# Fitting an antibody to a DUF6036 domain-containing protein

The site on this DUF6036 domain-containing protein, from the Terrabacteria group, posed a problem of mixed chemistry. Two helical stretches and their neighbouring loops placed charged side chains, backbone polar groups and nonpolar surface close together, and an antibody Fv had to accommodate them all. Every structure and binding outcome here was predicted by computer, not measured.

Target: MDKTPLFAELNDNLANENITLEIICAGGFVLEYYNLRGTQDVDAFYTENEKIRNIIQQVGEKYNANEPDELWLNNSVANMNRIPPRKICTPVFQFSHLTVLMPPLDYILGMKLESGRERDKHDSAEIIRRLKLIRGYRPKSV

Starting Fv: VH: QVQLVQSGAEVKKPGASVKVSCKAFGYDLTRVQIHWVRQAPGQGLEWVGWIRLGSGYIRYAQKFQGRVTMTRDTSISTAYMELSRLRSDDTAVYYCARRGSKFTPGLDSWGQGTMVTVSS VL: DIQMTQSPSSVSASVGDRVTIACQASQYVYNLLNWYQQRPGKAPQLLIYAADKLQSGVPSRFSGSGSGTDFTLTINSLQPEDFATYYCQQGYGSSFTFGGGTKLEIK

Backbone model:
């Protein structure tokens, strides 16, 4: 499920309107990036206005990527009080008008450990397994 | 599998309008994205625009902006393309076609075509 | 709009031959390039999507390759039913632009 064309077209439409946008990925899309599981949508931290939302919708309609009540790129689950600092994120795409940043797995683990959802408990176990393989890491969330 | 059936051939005079219908059969019809593609006699394929049956969201090719109107009736799963101010060079077979799977832009089901002839 | 340049415009070949058709986009279209076959008097049919993926029911003698701006359709061991017109089409830009077509004729 390669989303690169969606982001490229989002950038082109932002450029046509002379708008810049920076997003910090969240939720299941972070897990997809690190090859832990797939997801259908892109959850992210970003500030939107009506024009940005309409551009996101247009791209999603073209690619059949929107759900009836949810856009393919959305901030509906992003808690802006928990936005990852930019300095710990890795740029995944750096287009002319769109920047896509990816937080580290240990930051996402902290967020999921604070959740009580079953999906988040399973995701946390997979993240911990992956972090132990790489560096023997057990993060302390704030 | 989605099947598409189009309305019959039309003969029109210059300056008139034509409205072609495309009825979709199958499952999951609310997500169906219908494209319109035309082909003048002996010529190649030319994209006209698309409409999503469920939402009615549309996009037109720039060449046709201002002359084409795409609509749908969800109760009968039918898309329409109306082309106004017809000229002789609008004579073509007009196809409707469905865009395939999510994130891939193939037109994987086509109607049989509707011949529209514009002559004085 | 993204222009699609297709070559050759026609080719004569025999049953059993290998044929290669080229398509070039005026802008980068990633892998969003499709190939269609159109037999005389019939609607087009999808052969290849996403540059190199075979549509269900399409024989394996058809293959697609390329990405970005340069794409190729290859037909190995031509059959009598393969004599038709072939179109490429990009799906990245704001319009869904087709190439001019390649007519494949019996020699």
């Amino acid at each position: 499920m390669d989303k690169t064309p969606l982001f490229a077209e989002l950038n082109d439409n932002l450029a046509n309107e002379n708008i810049t946008l920076e997003i910090i990925c969240a939720g299941g899309f972070v897990l997809e990036y690190y090859n832990l599981r797939g997801t259908q949508d892109v959850d992210a931290f970003y500030t939107e206005n009506e024009k940005i939302r309409n551009i996101i919708q247009q791209v999603g309609e073209k690619y059949n990527a929107n759900e009836p009540d949810e856009l393919w790129l959305n901030n509906s689950v992003a808690n802006m009080n928990r936005i990852p600092p930019r300095k710990i994120c890795t740029p995944v795409f750096q287009f002319s008008h769109l920047t896509v940043l990816m937080p580290p797995l240990d930051y996402i683990l902290g967020m999921k450990l604070e959740s009580g959802r079953e999906r988040d408990k399973h995701d946390s176990a997979e993240i911990i397994r992956r972090l132990k393989l790489i560096r023997g890491y057990r993060p302390k969330s704030v | 599998q989605v099947q598409l059936v189009q309305s019959g051939a039309e003969v029109k005079k210059p300056g008139a309008s034509v409205k072609v219908s495309c009825k979709a059969f199958g499952y999951d019809l609310t997500r169906v994205q219908i494209h319109w593609v035309r082909q003048a006699p002996g010529q190649g394929l030319e994209w006209v625009g698309w409409i999503r049956l469920g939402s009615g969201y549309i996009r037109y090719a720039q060449k046709f902006q201002g002359r084409v109107t795409m609509t749908r009736d969800t109760s009968i799963s039918t898309a329409y393309m109306e082309l106004s101010r017809l000229r002789s060079d609008d004579t073509a077979v007009y196809y409707c076609a469905r865009r395939g799977s999510k994130f891939t832009p193939g037109l994987d089901s086509w109607g049989q075509g509707t011949m529209v002839t514009v002559s004085s | 709009d993204i222009q699609m340049t297709q070559s050759p415009s026609s080719v004569s070949a025999s049953v059993g031959d290998r044929v290669t058709i080229a398509c070039q986009a005026s802008q980068y279209v990633y892998n969003l390039l499709n190939w269609y076959q159109q037999r005389p008097g019939k609607a087009p049919q999808l052969l290849i999507y996403a540059a190199d993926k075979l549509q269900s029911g399409v024989p394996s003698r058809f293959s697609g390759s390329g990405s970005g701006t340069d794409f190729t359709l290859t037909i190995n061991s031509l059959q009598p039913e393969d004599f038709a017109t072939y179109y490429c089409q990009q799906g990245y830009g704001s319009s869904f632009t087709f190439g001019g077509g390649t007519k494949l004729e019996i020699k």

Binder residues carry H: for the heavy chain or L: for the light, and target residues have no prefix. Numbering is sequential along each chain. Each design made one replacement in the template, meaning the best design so far.

## The first loop of each chain

With L:Y30L in the binder, predicted affinity for the target fell. In CDR-L1, the tyrosine had rested against T4 and A8 on the target's N-terminal helix. The leucine design could not be placed reliably, so it was only an inference that this shallow surface preferred a flat ring to a branched side chain. The template kept tyrosine.

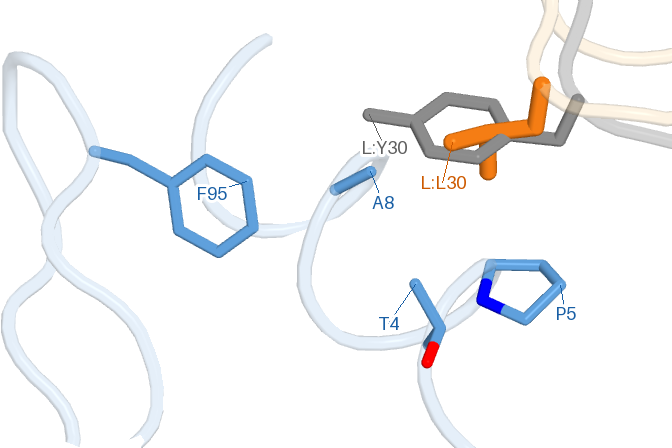
L:Y30L is shown with the old side chain in gray, the new one in orange, and target residues T4, P5, A8 and F95 in blue. Here and below, any dashes link polar atoms that lie close in one sampled model; the description keeps to bonds found in a majority of the models.

Engineered into the template, L:Y30F preserved predicted binding. Phenylalanine covered T4 and A8 and also met P5, while L:Y92 lost its hydrogen bond to the E9 backbone. The ring therefore seemed to matter more than its hydroxyl. As with any tie, the template stayed unchanged.

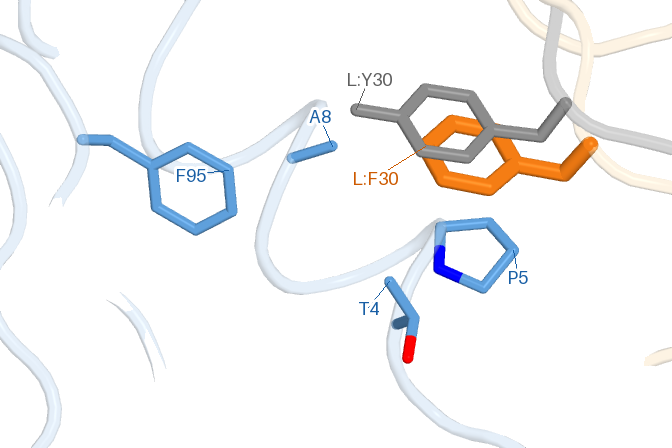
L:Y30F is shown beside target residues T4, P5, A8 and F95.

H:R31T, in CDR-H1, was predicted to be about indistinguishable from the template. Arginine had formed a salt bridge with E67, whereas threonine only grazed N64. H:F103 also lost its packing against L6 and A65 and its backbone hydrogen bond with Y63. The contacts did not explain why these losses cost so little, and arginine stayed.

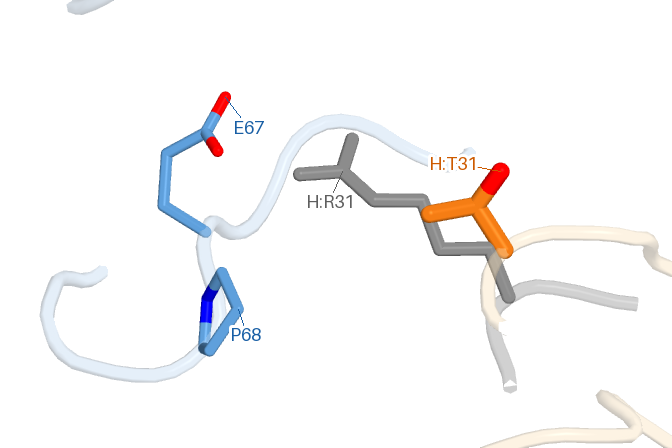
H:R31T is shown near target residues E67 and P68.

## CDR-H3 and the surface around Y63

H:F103N likely made a looser binder than the template, according to the prediction. The phenylalanine had lain across M1, L6 and A65, and the asparagine design had no dependable bound arrangement. A small polar amide was presumably a poor cover for that nonpolar patch, and the replacement was dropped.

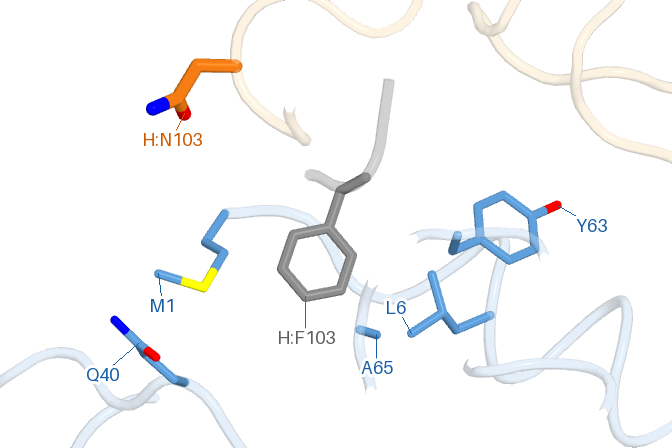
H:F103N is laid onto the earlier design's pose, with target residues M1, L6, Q40, Y63 and A65.

When H:P105V went into the binder, computed affinity rose. Proline had made no consistent contact with the target, but valine packed against Y63. Nearby, H:F103 gained contact with K3 and H:K102 lost contact with N64. A compact hydrophobic side chain appeared to suit the space beside Y63, although releasing proline's backbone constraint may also have helped. This design became the template.

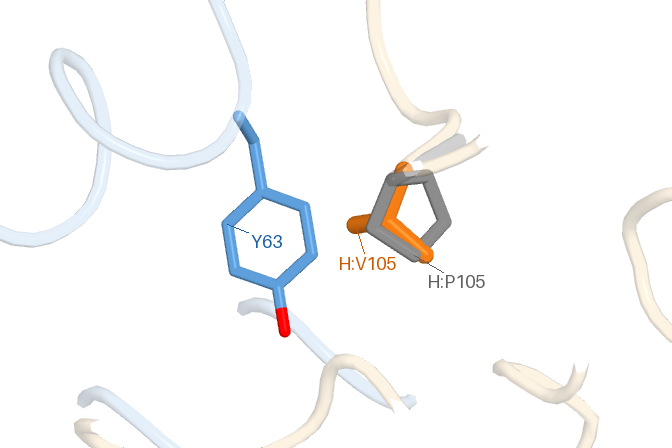
H:P105V is shown next to target residue Y63.

## CDR-H2 and the helix bearing E61

Built into the new template, H:Y57R greatly loosened modelled binding. Tyrosine had lain along Q57, Q58 and E61, while the arginine design yielded no trustworthy placement. A positive charge near a glutamate can look attractive, but glutamine and glutamate also have hydrocarbon stems that a ring can cover. Losing that packing was a plausible cause, and tyrosine was retained.

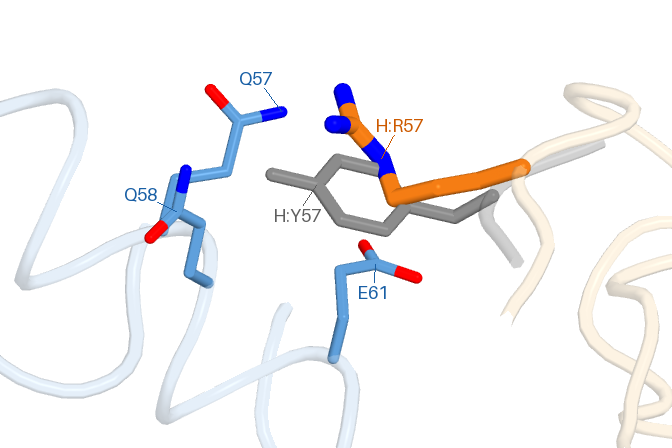
H:Y57R is shown with target residues Q57, Q58 and E61.

H:R52N came out of the prediction as probably tighter than the template. Arginine had packed against E61, formed a salt bridge with it and hydrogen-bonded to N64. Asparagine instead hydrogen-bonded to both the side chain and backbone of E61, and the H:R31 backbone gained a bond to N64. The short amide may have satisfied E61 without the cost of immobilizing a long, charged side chain. The replacement joined H:P105V in the template.

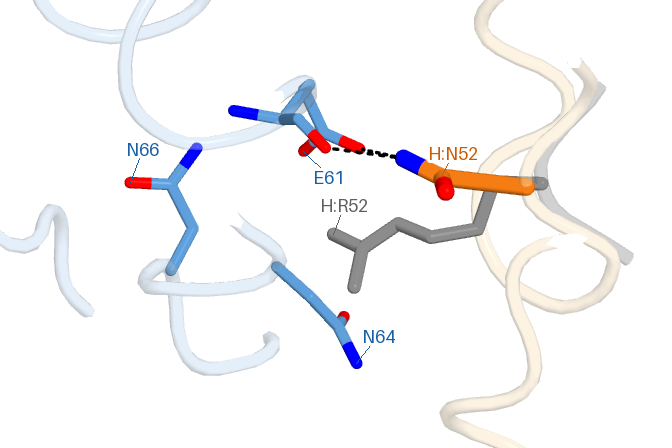
H:R52N is shown with target residues E61, N64 and N66.

## The N-terminal helix and the K62 region

L:Y30K was predicted to make a far looser binder than the template. Tyrosine had covered T4, P5 and A8, and no reliable complex emerged with lysine. Those residues offered no countercharge, and the result, taken with leucine and phenylalanine, suggested a preference for an aromatic face. Lysine was not kept.

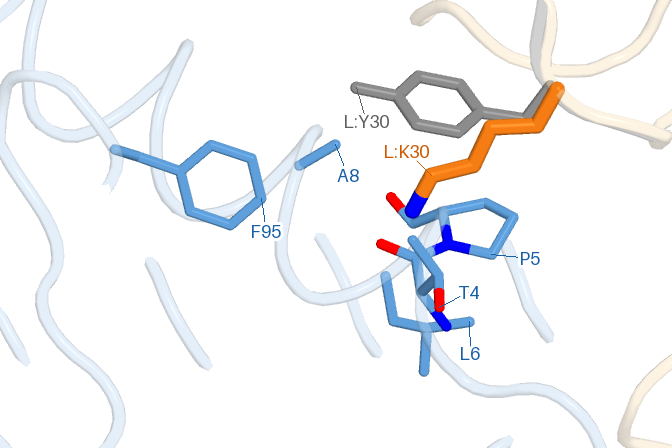
L:Y30K is laid onto the earlier design's pose, with target residues T4, P5, L6, A8 and F95.

Putting H:R99L into CDR-H3 raised predicted affinity. Arginine had hydrogen-bonded to the Y63 backbone and packed against Y63 and N64, whereas leucine merely brushed K62, Y63 and N64. The contacts alone did not account for the gain. One possibility was that stripping water from a positive charge near K62 had cost more than the hydrogen bond repaid. Leucine was carried forward with H:P105V and H:R52N.

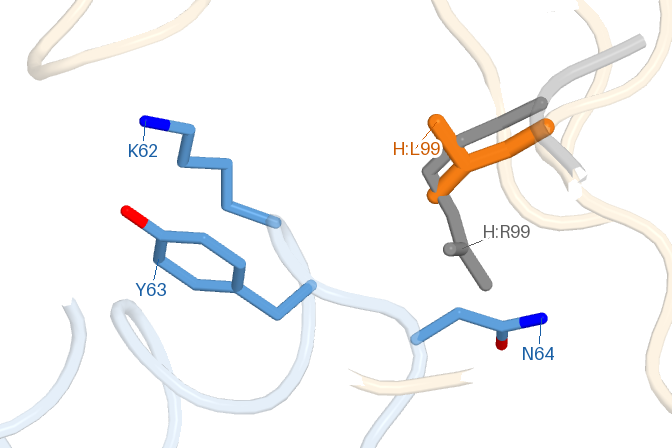
H:R99L is shown beside target residues K62, Y63 and N64.

Introduced into this template, L:F96Y left computed binding about level. Either ring in this CDR-L3 position packed against K62, and the added hydroxyl found no partner on the target. Phenylalanine remained.

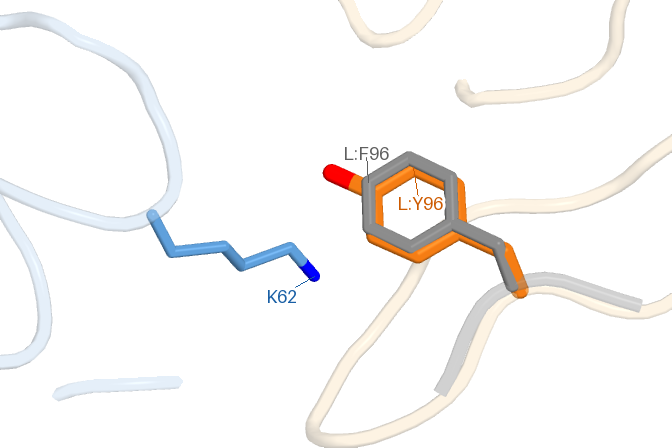
L:F96Y is shown against target residue K62.

## The periphery and the contacts with both helices

L:Y49K was predicted to bind much as the template did. Neither side chain at this framework position held a steady contact with the target, which probably explained why so large a chemical change made little difference. It was not adopted.

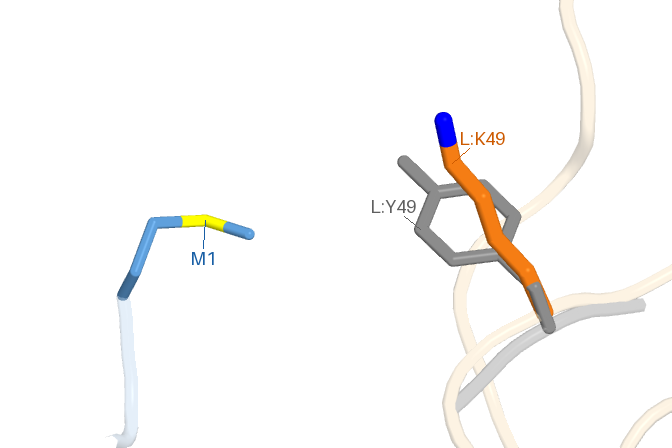
L:Y49K is shown with target residue M1.

H:V105Y likely loosened the binder, going by the prediction. Valine had packed against Y63 alone, while tyrosine also reached L6 and hydrogen-bonded to the D2 backbone. H:K102 gained bonds to the backbones of Q40 and A65, but L:Y30 lost contact with P5. The larger ring may have pushed the interface out of its preferred fit despite the added contacts. Valine stayed.

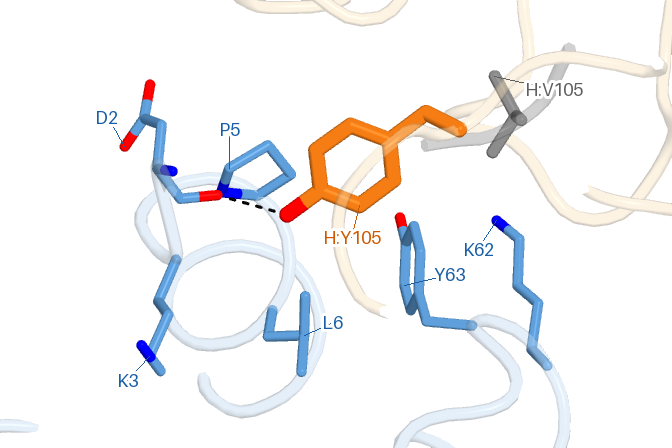
H:V105Y is shown among target residues D2, K3, P5, L6, K62 and Y63.

With L:Y92F in CDR-L3, predicted affinity held. Phenylalanine kept the packing against A8 and E9 but gave up tyrosine's hydrogen bonds to their backbones and to D12. Such bonds can bring little net benefit when water is an equally good partner, so the ring probably did most of the work. The template was unchanged.

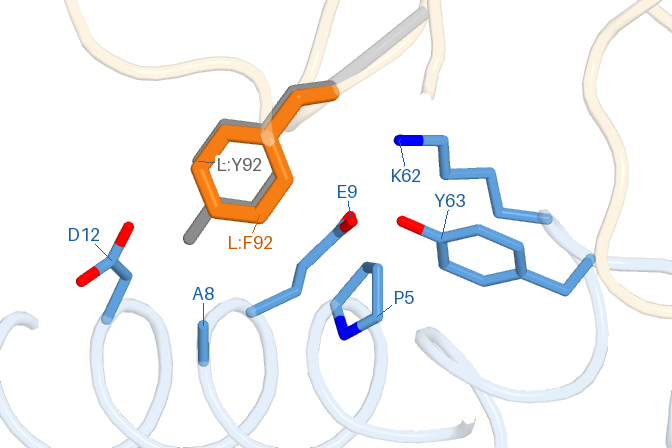
L:Y92F is shown with target residues including A8, E9 and D12.

Engineered into CDR-H2, H:I58T maintained modelled binding. Although it sat next to H:Y57, neither isoleucine nor threonine engaged the target consistently, so the change in polarity presumably went unfelt. Isoleucine was kept.

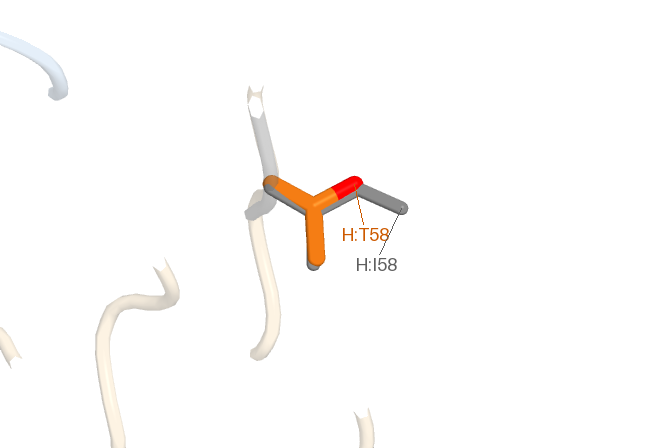
H:I58T is shown with no target residue close enough to be drawn.

L:L32Y, in CDR-L1, was predicted to be far looser than the template. Both side chains packed against P5 and Y63, but with tyrosine, L:Y92 lost its hydrogen bonds to the A8 and E9 backbones, and the L:G93 backbone lost its bond to E9. New bonds formed from H:K102 to the Q40 and A65 backbones and from the L:Y92 backbone to K62. The bulkier ring may have acted as a wedge, shifting CDR-L3 along the target. The template retained leucine.

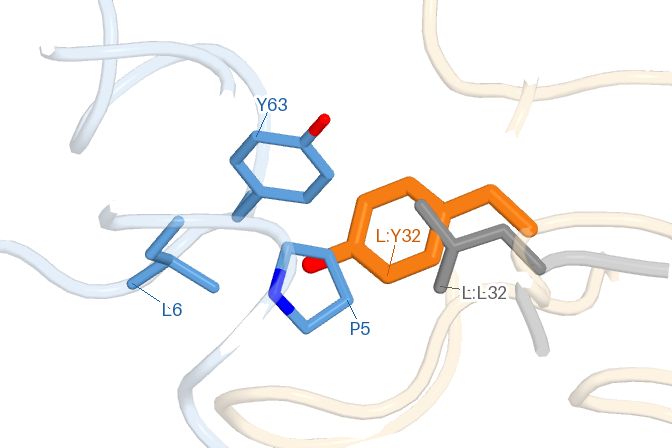
L:L32Y is shown beside target residues P5, L6 and Y63.

## The whole interface

The best design carried H:R52N, H:R99L and H:P105V. It was predicted to bind far better than the start, and its interface was modelled with confidence.

Best design: VH: QVQLVQSGAEVKKPGASVKVSCKAFGYDLTRVQIHWVRQAPGQGLEWVGWINLGSGYIRYAQKFQGRVTMTRDTSISTAYMELSRLRSDDTAVYYCARLGSKFTVGLDSWGQGTMVTVSS VL: DIQMTQSPSSVSASVGDRVTIACQASQYVYNLLNWYQQRPGKAPQLLIYAADKLQSGVPSRFSGSGSGTDFTLTINSLQPEDFATYYCQQGYGSSFTFGGGTKLEIK

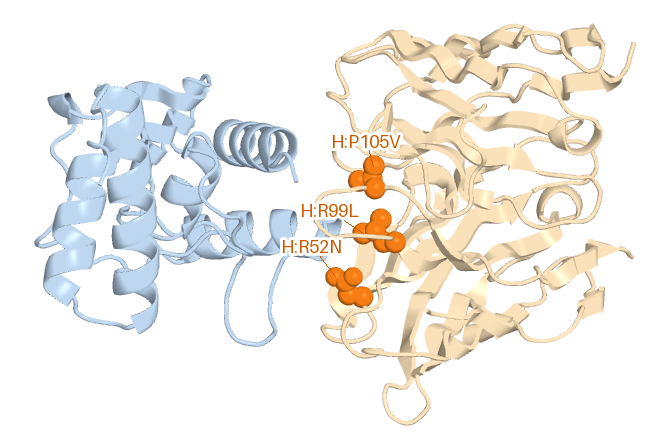
The whole final complex is shown with the target in pale blue, the binder in pale orange, and the side chains that differ from the start as orange spheres.

Against this target, the predictions favored aromatic rings at L:30 over T4, P5 and A8, at H:57 along the E61 helix, and at H:103 over M1, L6 and A65. Beside Y63 they favored compact hydrophobic side chains, valine at H:105 and leucine at L:32. They also preferred neutral residues to arginine at two positions: a short hydrogen-bonding amide at H:52, facing E61, and leucine at H:99, near K62. H:Q33 and H:W50 contacted E61 and K62 as well, but were never varied.

Either phenylalanine or tyrosine served at L:30, L:92 and L:96, and H:31, H:58 and L:49 each tolerated the one replacement tried. What the predictions advised against was trading the rings at L:30, H:57 or H:103 for smaller or charged side chains, and crowding Y63 with a bulky ring at H:105 or L:32.